The binder covered a patch of beta strands, bordered by loops and helices, on ferrous iron transport protein A from Bacillota. The patch mixed small and branched nonpolar side chains with several arginines. The binder was a nanobody of 121 residues. Every structure here was predicted, and each verdict on binding came from a calculation on the modelled interface, with nothing measured.

The target sequence: MAGKTTLNNLPSGSFALVTEVLAEGLIRRRLLDLGLVPGTRVEVVRRSPAGDPTAFNIRGAIIALRKEVAGQVLVSPLGDEAAG

The starting nanobody: QVQLQESGGGLVQAGGSLRLSCTYSGQTGGIWLMGWFRQAPGKERETVATIELSSGSTQYADAVKGRFTISRDNAKDTVYLEMNSLKPEDTAVYYCASVSSPRGEISQFNWGQGTQVTVSS

Predicted starting complex, target first:
Amino acid sequence: MAGKTTLNNLPSGSFALVTEVLAEGLIRRRLLDLGLVPGTRVEVVRRSPAGDPTAFNIRGAIIALRKEVAGQVLVSPLGDEAAG
Amino acid sequence: QVQLQESGGGLVQAGGSLRLSCTYSGQTGGIWLMGWFRQAPGKERETVATIELSSGSTQYADAVKGRFTISRDNAKDTVYLEMNSLKPEDTAVYYCASVSSPRGEISQFNWGQGTQVTVSS
């Protein structure tokens, strides 16, 4: 559990590695089709000032996710220190 | 649908400046962010700068902070990227993109065809 969080908890401009997609049904299918699969590097492009939604860069595809959906994607943060 | 048209790319010497323009049209009332992204040969497309259309709030990639400025002119439906102190590593195809607020769970971006920026030494 240490070093894992969800996409919606990451600061703007940070990177993370997808570890698991918890979403089910059609939402899961759409996320996987967009390349949100374990092992994928994701950039947090921008959070709304209201905190929802957040825009992500997934291998050149820019998508906006509401926090409920971003909270269903587990990630390991990749900081400058973590890139090591 | 949103249509995007980039312009302003070209060849410039290191240390020089360029200003990119992106005109947006179509169903633009739902746009949350406009942004500039770039892709160098053999690399993934990366974020350069974004601006929230309603507030004007901006954000920049670390590599361009202090050198690039994103701005908007809502009367002309245009977003600009002013690029100063250009370096050869800034050479890339630059894409304008729009990100709509999701009405459901997920939205996708719209993007232009890109404009080439080449910085020679």
């Amino acid at each position: 559990m240490a070093g894992k969080t969800t996409l919606n908890n990451l600061p703007s401009g940070s990177f993370a590695l997808v570890t698991e997609v918890l979403a089910e049904g059609l939402i899961r299918r759409r996320l996987l089709d967009l390349g949100l699969v374990p092992g994928t590097r994701v950039e947090v492009v921008r959070r709304s000032p209201a905190g929802d939604p957040t825009a992500f860069n997934i291998r050149g595809a820019i998508i906006a996710l509401r926090k409920e959906v971003a909270g269903q994607v587990l990630v390991s943060p990749l900081g400058d220190e973590a890139a090591g | 649908q949103v249509q995007l048209q980039e312009s302003g790319g070209g060849l410039v010497q290191a240390g020089g400046s360029l200003r990119l323009s992106c005109t947006y049209s179509g169903q633009t009332g739902g746009i949350w962010l406009m942004g500039w992204f770039r892709q160098a040969p053999g690399k993934e497309r990366e974020t350069v700068a974004t601006i929230e259309l309603s507030s004007g709030s901006t954000q920049y990639a670390d590599a361009v902070k202090g050198r690039f400025t994103i701005s908007r002119d809502n009367a002309k439906d245009t977003v600009y990227l002013e690029m100063n102190s250009l370096k050869p590593e800034d050479t890339a195809v630059y894409y304008c993109a729009s990100v709509s607020s999701p009405r459901g769970e997920i939205s996708q971006f719209n993007w232009g065809q890109g404009t080439q920026v080449t910085v020679s030494s």

Residues are numbered sequentially along each chain, without an antibody numbering scheme. At the start, the nanobody's Trp32, in CDR1, lay across target Arg47, Ser48, Pro53, Thr54, Ala55 and Ala64. Its neighbour Leu33 and the CDR2 residues Thr50, Ser57 and Gln59 gathered around target Arg46. CDR3 ran along the target strand from Ile62 to Arg66, with backbone hydrogen bonds from binder Phe109, Ser107 and Glu105. Framework residues added contacts with target Glu43, Asn57 and Ile62. Each step altered the current lead, initially this design, and was judged against it.

The first step, E52D in CDR2, left predicted binding about the same. Glu52 had only grazed target Arg46 and Pro49, so shortening it while keeping its charge probably sacrificed little. The variant could not be placed reliably on the target, however, and the starting design stayed.

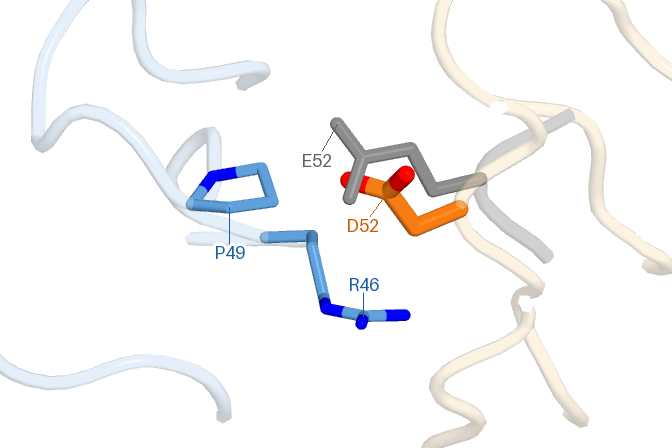
E52D beside target Arg46 and Pro49, with the old side chain in gray, the new one in orange and target residues in blue. Only one of the repeated predictions is pictured each time, with dashes for its possible hydrogen bonds; the text goes by what most predictions agree on, which may be fewer bonds.

With W32Q, the nanobody was predicted to bind worse. The indole of Trp32 had covered the target surface around Pro53, Ala55 and Ala64. A smaller, polar glutamine would be expected to cover those nonpolar groups less well, although the variant's position was too uncertain to show this.

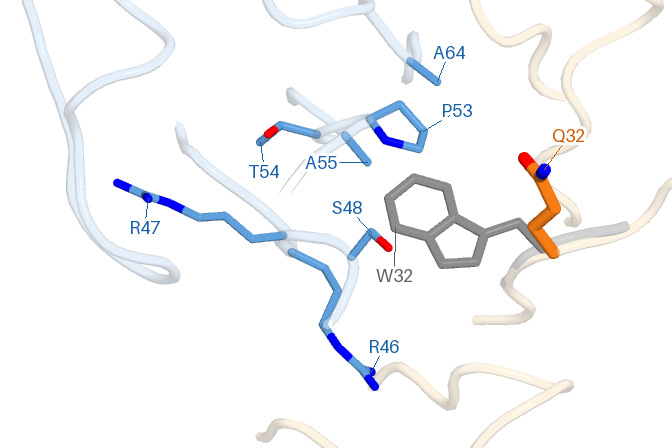
W32Q laid onto the earlier design's pose, among target Arg46 to Ser48, Pro53 to Ala55, and Ala64.

The pair W32Y/F109W was disfavored by the calculation. It shrank the ring at binder position 32 and enlarged the one at 109, where phenylalanine had rested against target Ala61 and Ile62. Both sites stayed aromatic, so ring size or shape may have mattered. No dependable complex emerged, and the two effects could not be separated.

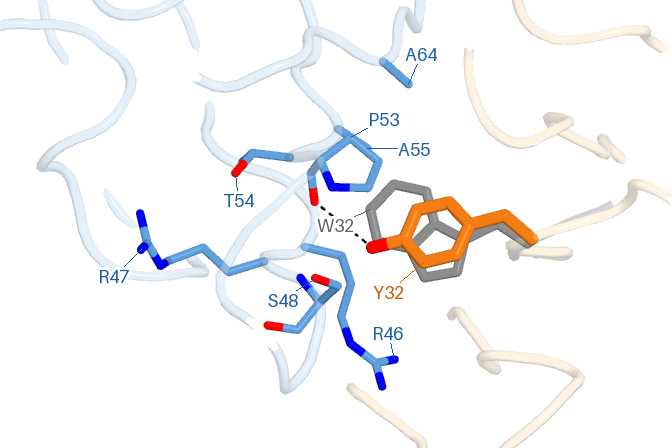
W32Y with target Arg46 to Ser48, Pro53 to Ala55, and Ala64.

S100L, in CDR3, made no real difference to predicted binding. Leucine, like serine, only brushed target Ala64, so the added nonpolar bulk apparently found little to cover. Framework Arg45 gained a contact with target Gly60, but the lead was unchanged.

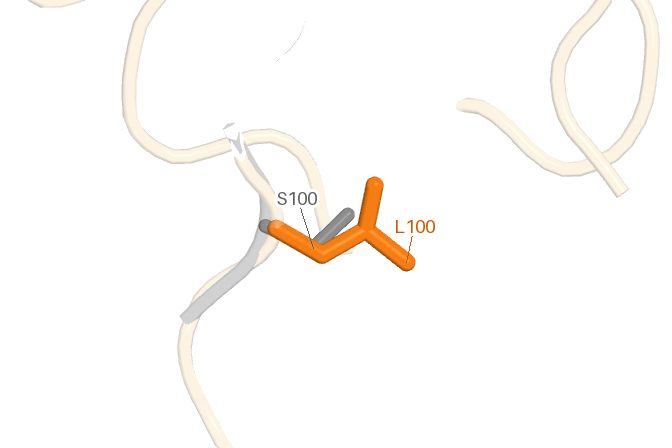
S100L, with no target residue near enough to be drawn.

L33K/T50S gave a poorer predicted binder. Leu33 had leaned against target Arg46, and Thr50 had hydrogen-bonded to it. Lysine would bring a positive charge close to that arginine, while serine would keep the hydroxyl but lose a supporting methyl group. Either could have hurt, and the variant's binding mode remained unresolved.

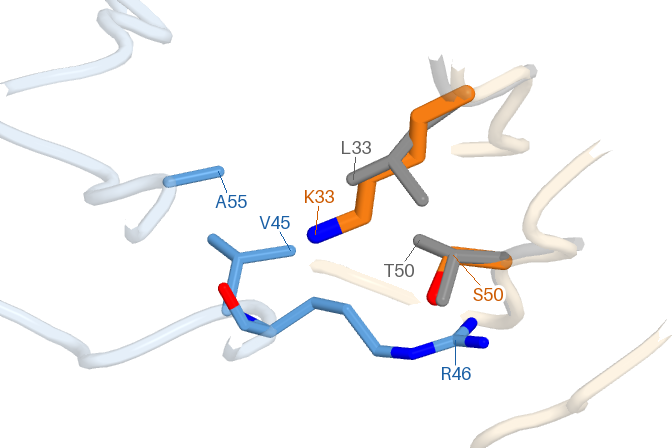
L33K/T50S laid onto the earlier design's pose, near target Val45, Arg46 and Ala55.

Next came Q108F in CDR3, which was predicted to bind better. Gln108 had made only glancing contact with target Leu34, Ile62 and Ile63, whereas the phenyl ring settled against Leu34 and Ile63. Binder Ile106 exchanged its contact with target Leu31 for one with Ile63, and binder Phe109 gained target Ala55 and Ile63. Replacing a polar amide with a ring probably suited this aliphatic patch by burying more of it. The variant became the current lead.

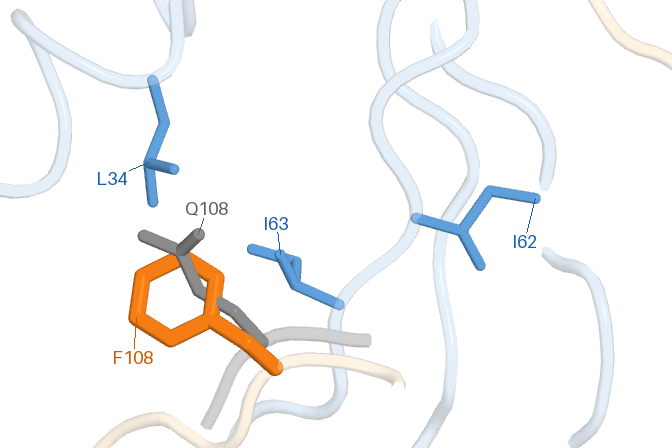
Q108F beside target Leu34, Ile62 and Ile63.

Q59W, in CDR2, was neither favored nor disfavored by the calculation. Gln59 had hydrogen-bonded to the backbone of target Val45 and lain against Arg46. Tryptophan gave up the bond, kept Arg46 and reached target Ser12 and Gly13. Elsewhere, binder Thr47 gained target Val45, while binder Trp32 and Glu44 lost target Arg46 and Arg59, respectively. Gains and losses seemed to cancel, and the substitution was not kept.

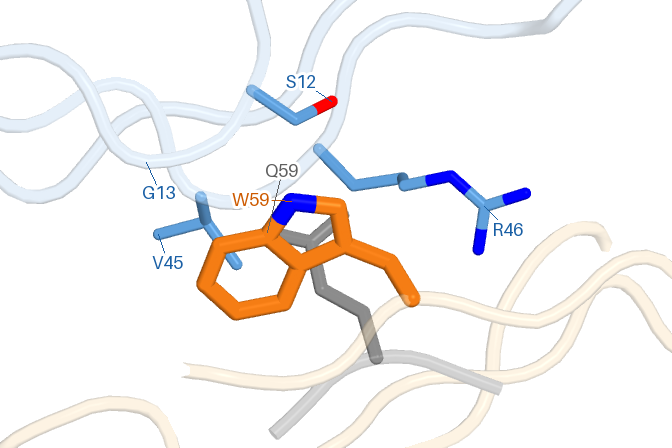
Q59W with target Ser12, Gly13, Val45 and Arg46.

E52D/R103G/S107I was far less likely to bind, by the model. In the lead, Glu52 had rested on target Pro49, Arg103 had skimmed target Arg66, and Ser107 had paired its backbone with that of target Ala64. The changes shortened an acid, removed a charge and added a branched side chain within the paired strand. Without a trustworthy model of the complex, none could be singled out.

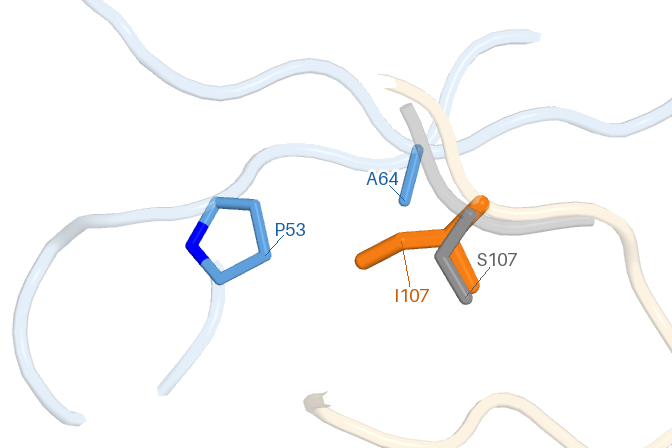
S107I from this triple substitution, near target Pro53 and Ala64.

E52D/S107I was also predicted to bind far worse, so R103G was not needed for a loss of that size. Isoleucine can make the same backbone bonds as serine, and the lead's contact between binder position 107 and target Ala64 therefore offered no explanation. The variant's placement was again uncertain.

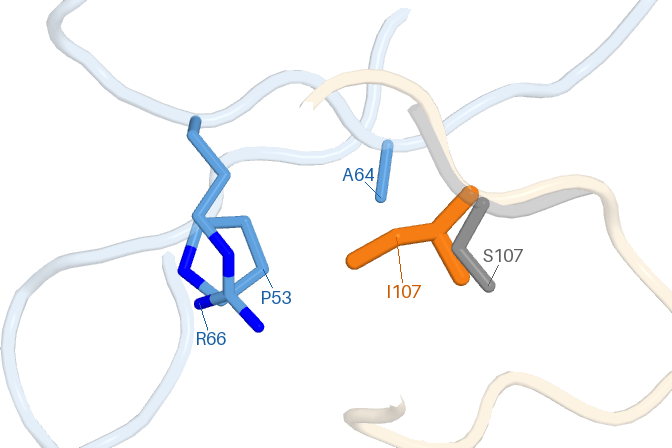
S107I from this pair, with target Pro53, Ala64 and Arg66.

E52D alone, now on the lead carrying Phe108, was a poorer predicted binder. The shorter acid may have lost the contact that Glu52 made with target Pro49 in this background, though no reliable structure confirmed it. The drop was smaller than with E52D/S107I, suggesting that isoleucine had added to the damage in that combination.

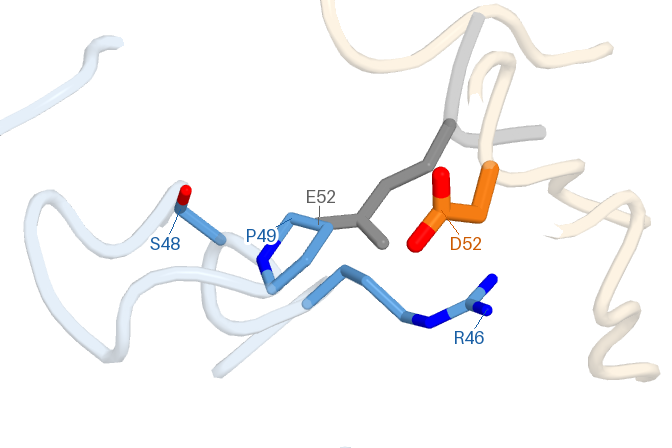
E52D near target Arg46, Ser48 and Pro49.

The calculation disfavored S57D/S101T/F109W. Binder Ser57 had hydrogen-bonded to target Arg46, Ser101 had lightly touched target Pro53 and Arg66, and Phe109 had fitted against target Ala55, Ile62 and Ile63. An aspartate near an arginine might seem attractive, but any benefit was hidden in this poorly defined complex. Tryptophan at 109 had now appeared in two losing variants and may have been too bulky, though it was never tested alone.

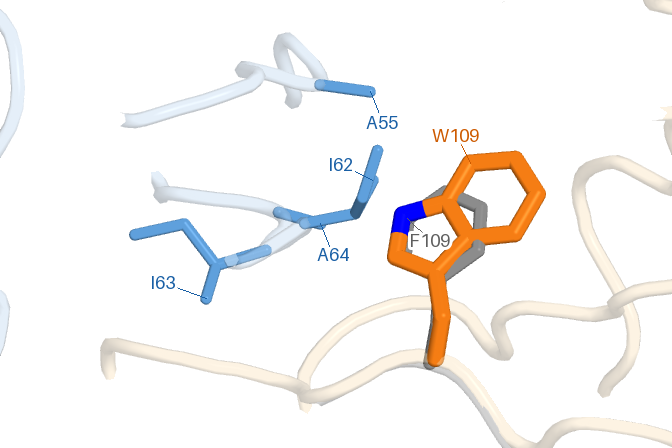
F109W among target Ala55, Ile62, Ile63 and Ala64.

W32G/S107N was predicted to bind much worse. Glycine removed the entire ring that had spanned target Arg46, Ser48 and Pro53 to Ala55, while asparagine put an amide on the CDR3 residue paired with target Ala64. The model found no convincing arrangement. Loss of the indole was a plausible cause, in line with W32Q, but asparagine may have contributed.

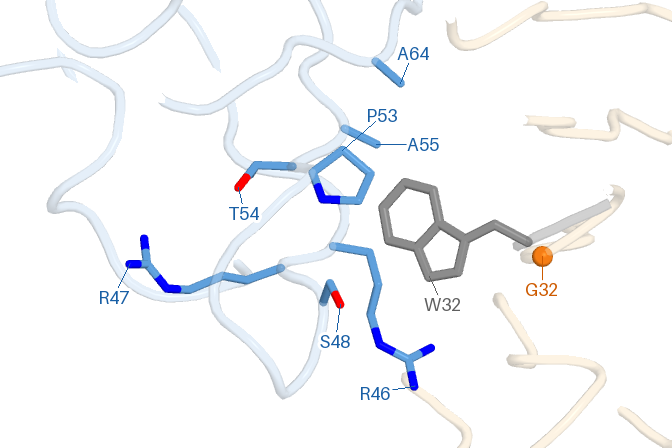
W32G laid onto the earlier design's pose, with target Arg46 to Ser48, Pro53 to Ala55, and Ala64.

L53G/T58P/S107I proved a far better predicted binder and became the current lead. Ile107 kept the backbone pairing with target Ala64 and added side-chain contact with Ala64 and Pro53. Framework Arg45 gained a hydrogen bond to the backbone of target Gly60, while binder Trp32, Pro102 and Ile106 lost target Arg46, Ala64 and Ile63, respectively.

In CDR2, position 53 had no lasting target contact before or after, and position 58 still only grazed target Arg46. Glycine permits unusual backbone angles and proline restricts them, so these two may have acted through loop shape. This step alone could not apportion the credit.

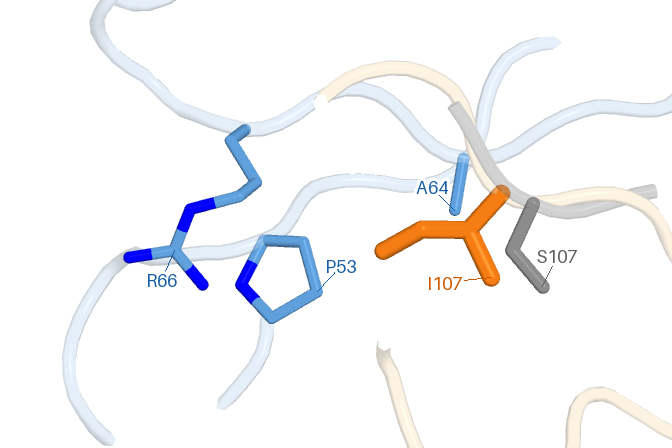
S107I with target Pro53, Ala64 and Arg66.

On this lead, E52D left predicted binding essentially level. Glu52 now formed a salt bridge with target Arg46 and touched Pro49. Aspartate kept only Pro49, and binder Ser57 also lost a hydrogen bond to target Arg46. These polar contacts apparently added little on balance, perhaps because water competes for them. The lead stayed as it was.

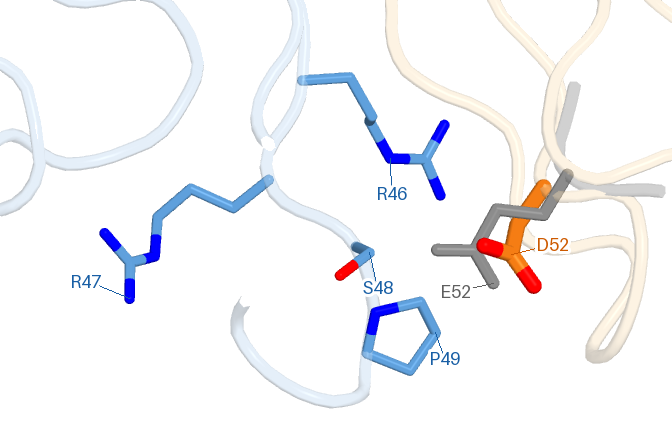
E52D alongside target Arg46, Arg47, Ser48 and Pro49.

The reversal I107S was predicted to bind about as well as the lead. Serine kept the backbone pairing with target Ala64 but lost the side-chain contacts with it and Pro53, and binder Pro102 regained Ala64. Isoleucine was thus dispensable here, which pointed to L53G, T58P or both as the source of the large gain. Ile107 nevertheless remained in the lead.

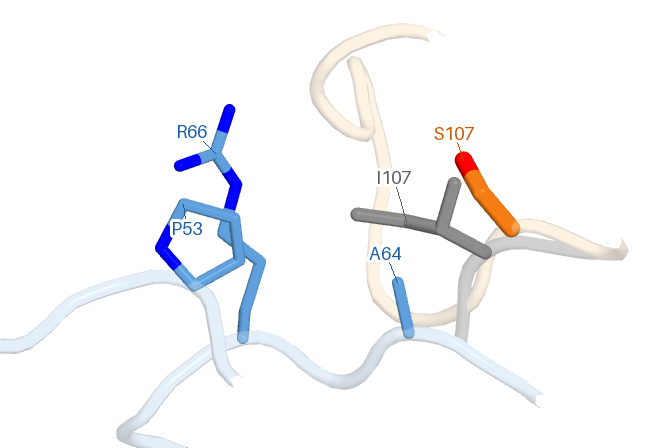
I107S near target Pro53, Ala64 and Arg66.

The wider reversal P58T/I107S/F108Q was predicted to bind worse. Phe108 had lain against target Ile63, whereas glutamine only skirted Leu34, Ile62 and Ile63. Thr58 grazed target Arg46 as proline had, Ser107 kept its backbone pairing, and framework Arg45 lost its close fit against target Gly60. Since I107S alone had been neutral, the loss probably came from position 58, 108 or both. The earlier result for Q108F supported a role for the ring.

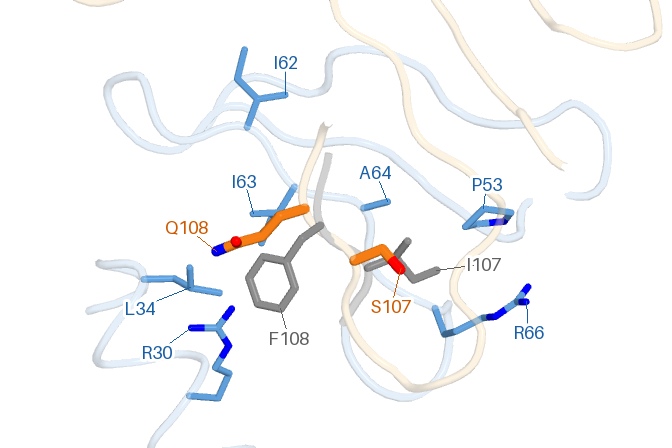
I107S and F108Q with target Arg30, Leu34, Pro53, Ile62 to Ala64, and Arg66.

E52D/S55G was favored by the calculation and became the current lead. Asp52 gave up the salt bridge to target Arg46 and the contact with Pro49, and binder Ser57 lost a hydrogen bond to that arginine. Binder Trp32 gained target Arg47, and framework Arg45 gained target Ile62. Position 55 made no persistent target contact as either serine or glycine. Because E52D alone had been neutral on the same lead, S55G appeared to make the difference, alone or together with Asp52. The contacts did not clearly explain why, but glycine may have eased the CDR2 turn.

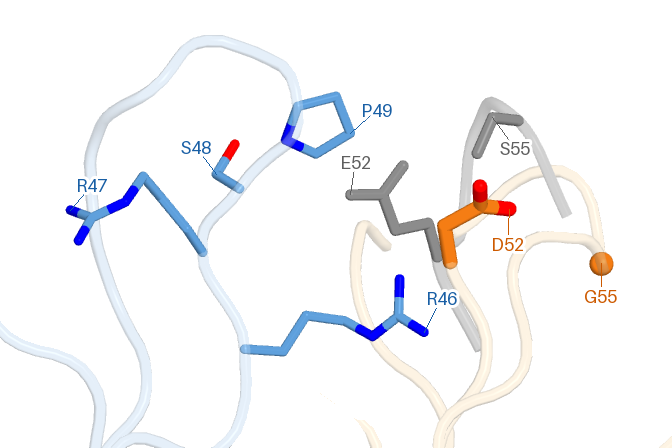
E52D and S55G near target Arg46, Arg47, Ser48 and Pro49.

W32F/V99W/I107M made a much poorer predicted binder. Phenylalanine offered less surface than Trp32 to the target patch around Pro53 and Ala55. Tryptophan added considerable bulk where Val99 had just reached target Ala64, and flexible methionine replaced an isoleucine lying against target Pro53, Ala64 and Arg66. The complex could not be modelled with confidence, so the cause stayed open.

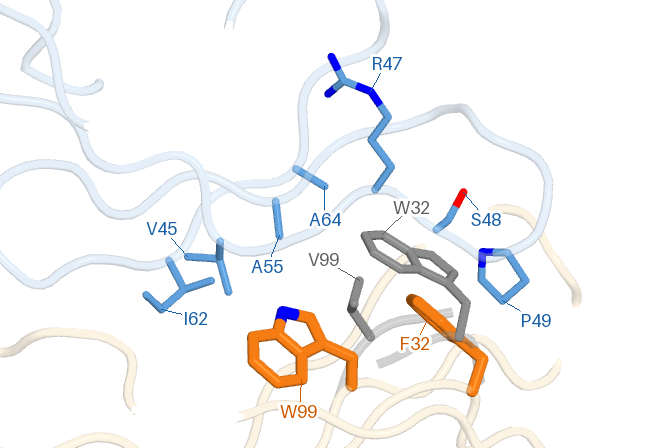
W32F and V99W with target Val45, Arg47 to Pro49, Ala55, Ile62 and Ala64.

With I106R in CDR3, the nanobody was far less likely to bind, by the model. Ile106 had nestled against target Arg30, Leu34 and Leu65, but arginine held no consistent contact. Binder Trp32 also lost target Thr54 and Ala64, and framework Phe37 lost target Val45. New contacts from binder Thr47 to target Asn57 and from binder Phe109 to target Ala64 did not compensate. A positive charge was probably ill suited to a site lined by leucines and another arginine.

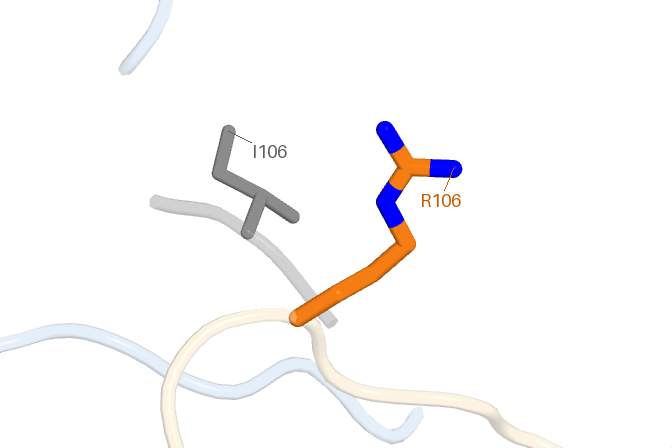
I106R, with the old binder laid onto the new pose and no target residue near enough to be drawn.

The best design overall was the lead reached with E52D/S55G, carrying E52D/L53G/S55G/T58P/S107I/Q108F relative to the start. It was predicted to bind far better than the starting nanobody, and its interface was modelled with confidence.

The final sequence: QVQLQESGGGLVQAGGSLRLSCTYSGQTGGIWLMGWFRQAPGKERETVATIDGSGGSPQYADAVKGRFTISRDNAKDTVYLEMNSLKPEDTAVYYCASVSSPRGEIIFFNWGQGTQVTVSS

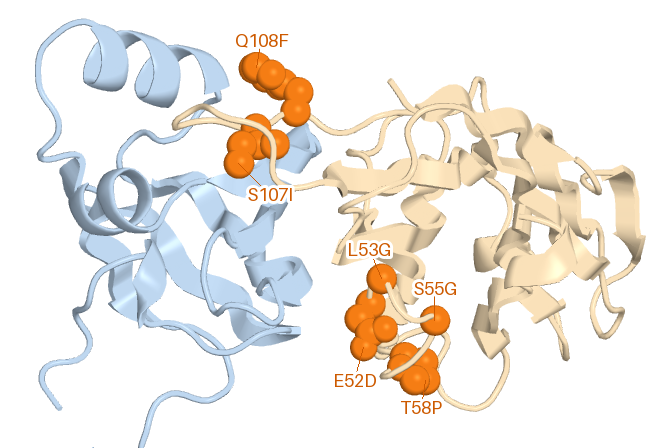
The whole final complex, with the target in pale blue, the binder in pale orange and side chains that differ from the start as orange spheres.

For this target, the predictions favored a binder that paired its CDR3 backbone with target Ala64 and Arg66 and covered the adjoining nonpolar surface. That meant isoleucine at binder position 106 against target Leu34 and Leu65, phenylalanine at 108 against target Ile63, and phenylalanine at 109 against target Ala55, Ile62 and Ile63. Position 107 accepted serine or isoleucine once CDR2 carried Gly53 and Pro58. Binder Trp32 supplied a broad ring over the target's Pro53 and Ala55 patch, and every variant that replaced it was disfavored.

Around target Arg46, the favored design kept binder Leu33 and hydrogen bonds from Thr50 and Ser57, while a salt bridge from position 52 was dispensable. It also carried glycines at 53 and 55 and proline at 58, whose benefit was inferred from combinations and may have lain in loop shape. The clearest things to avoid were a positive charge at 106 and a smaller, polar residue at 32. Tryptophan at 109 and lysine at 33 were suspect on weaker evidence, and extra bulk at 59 or 100 brought no predicted gain.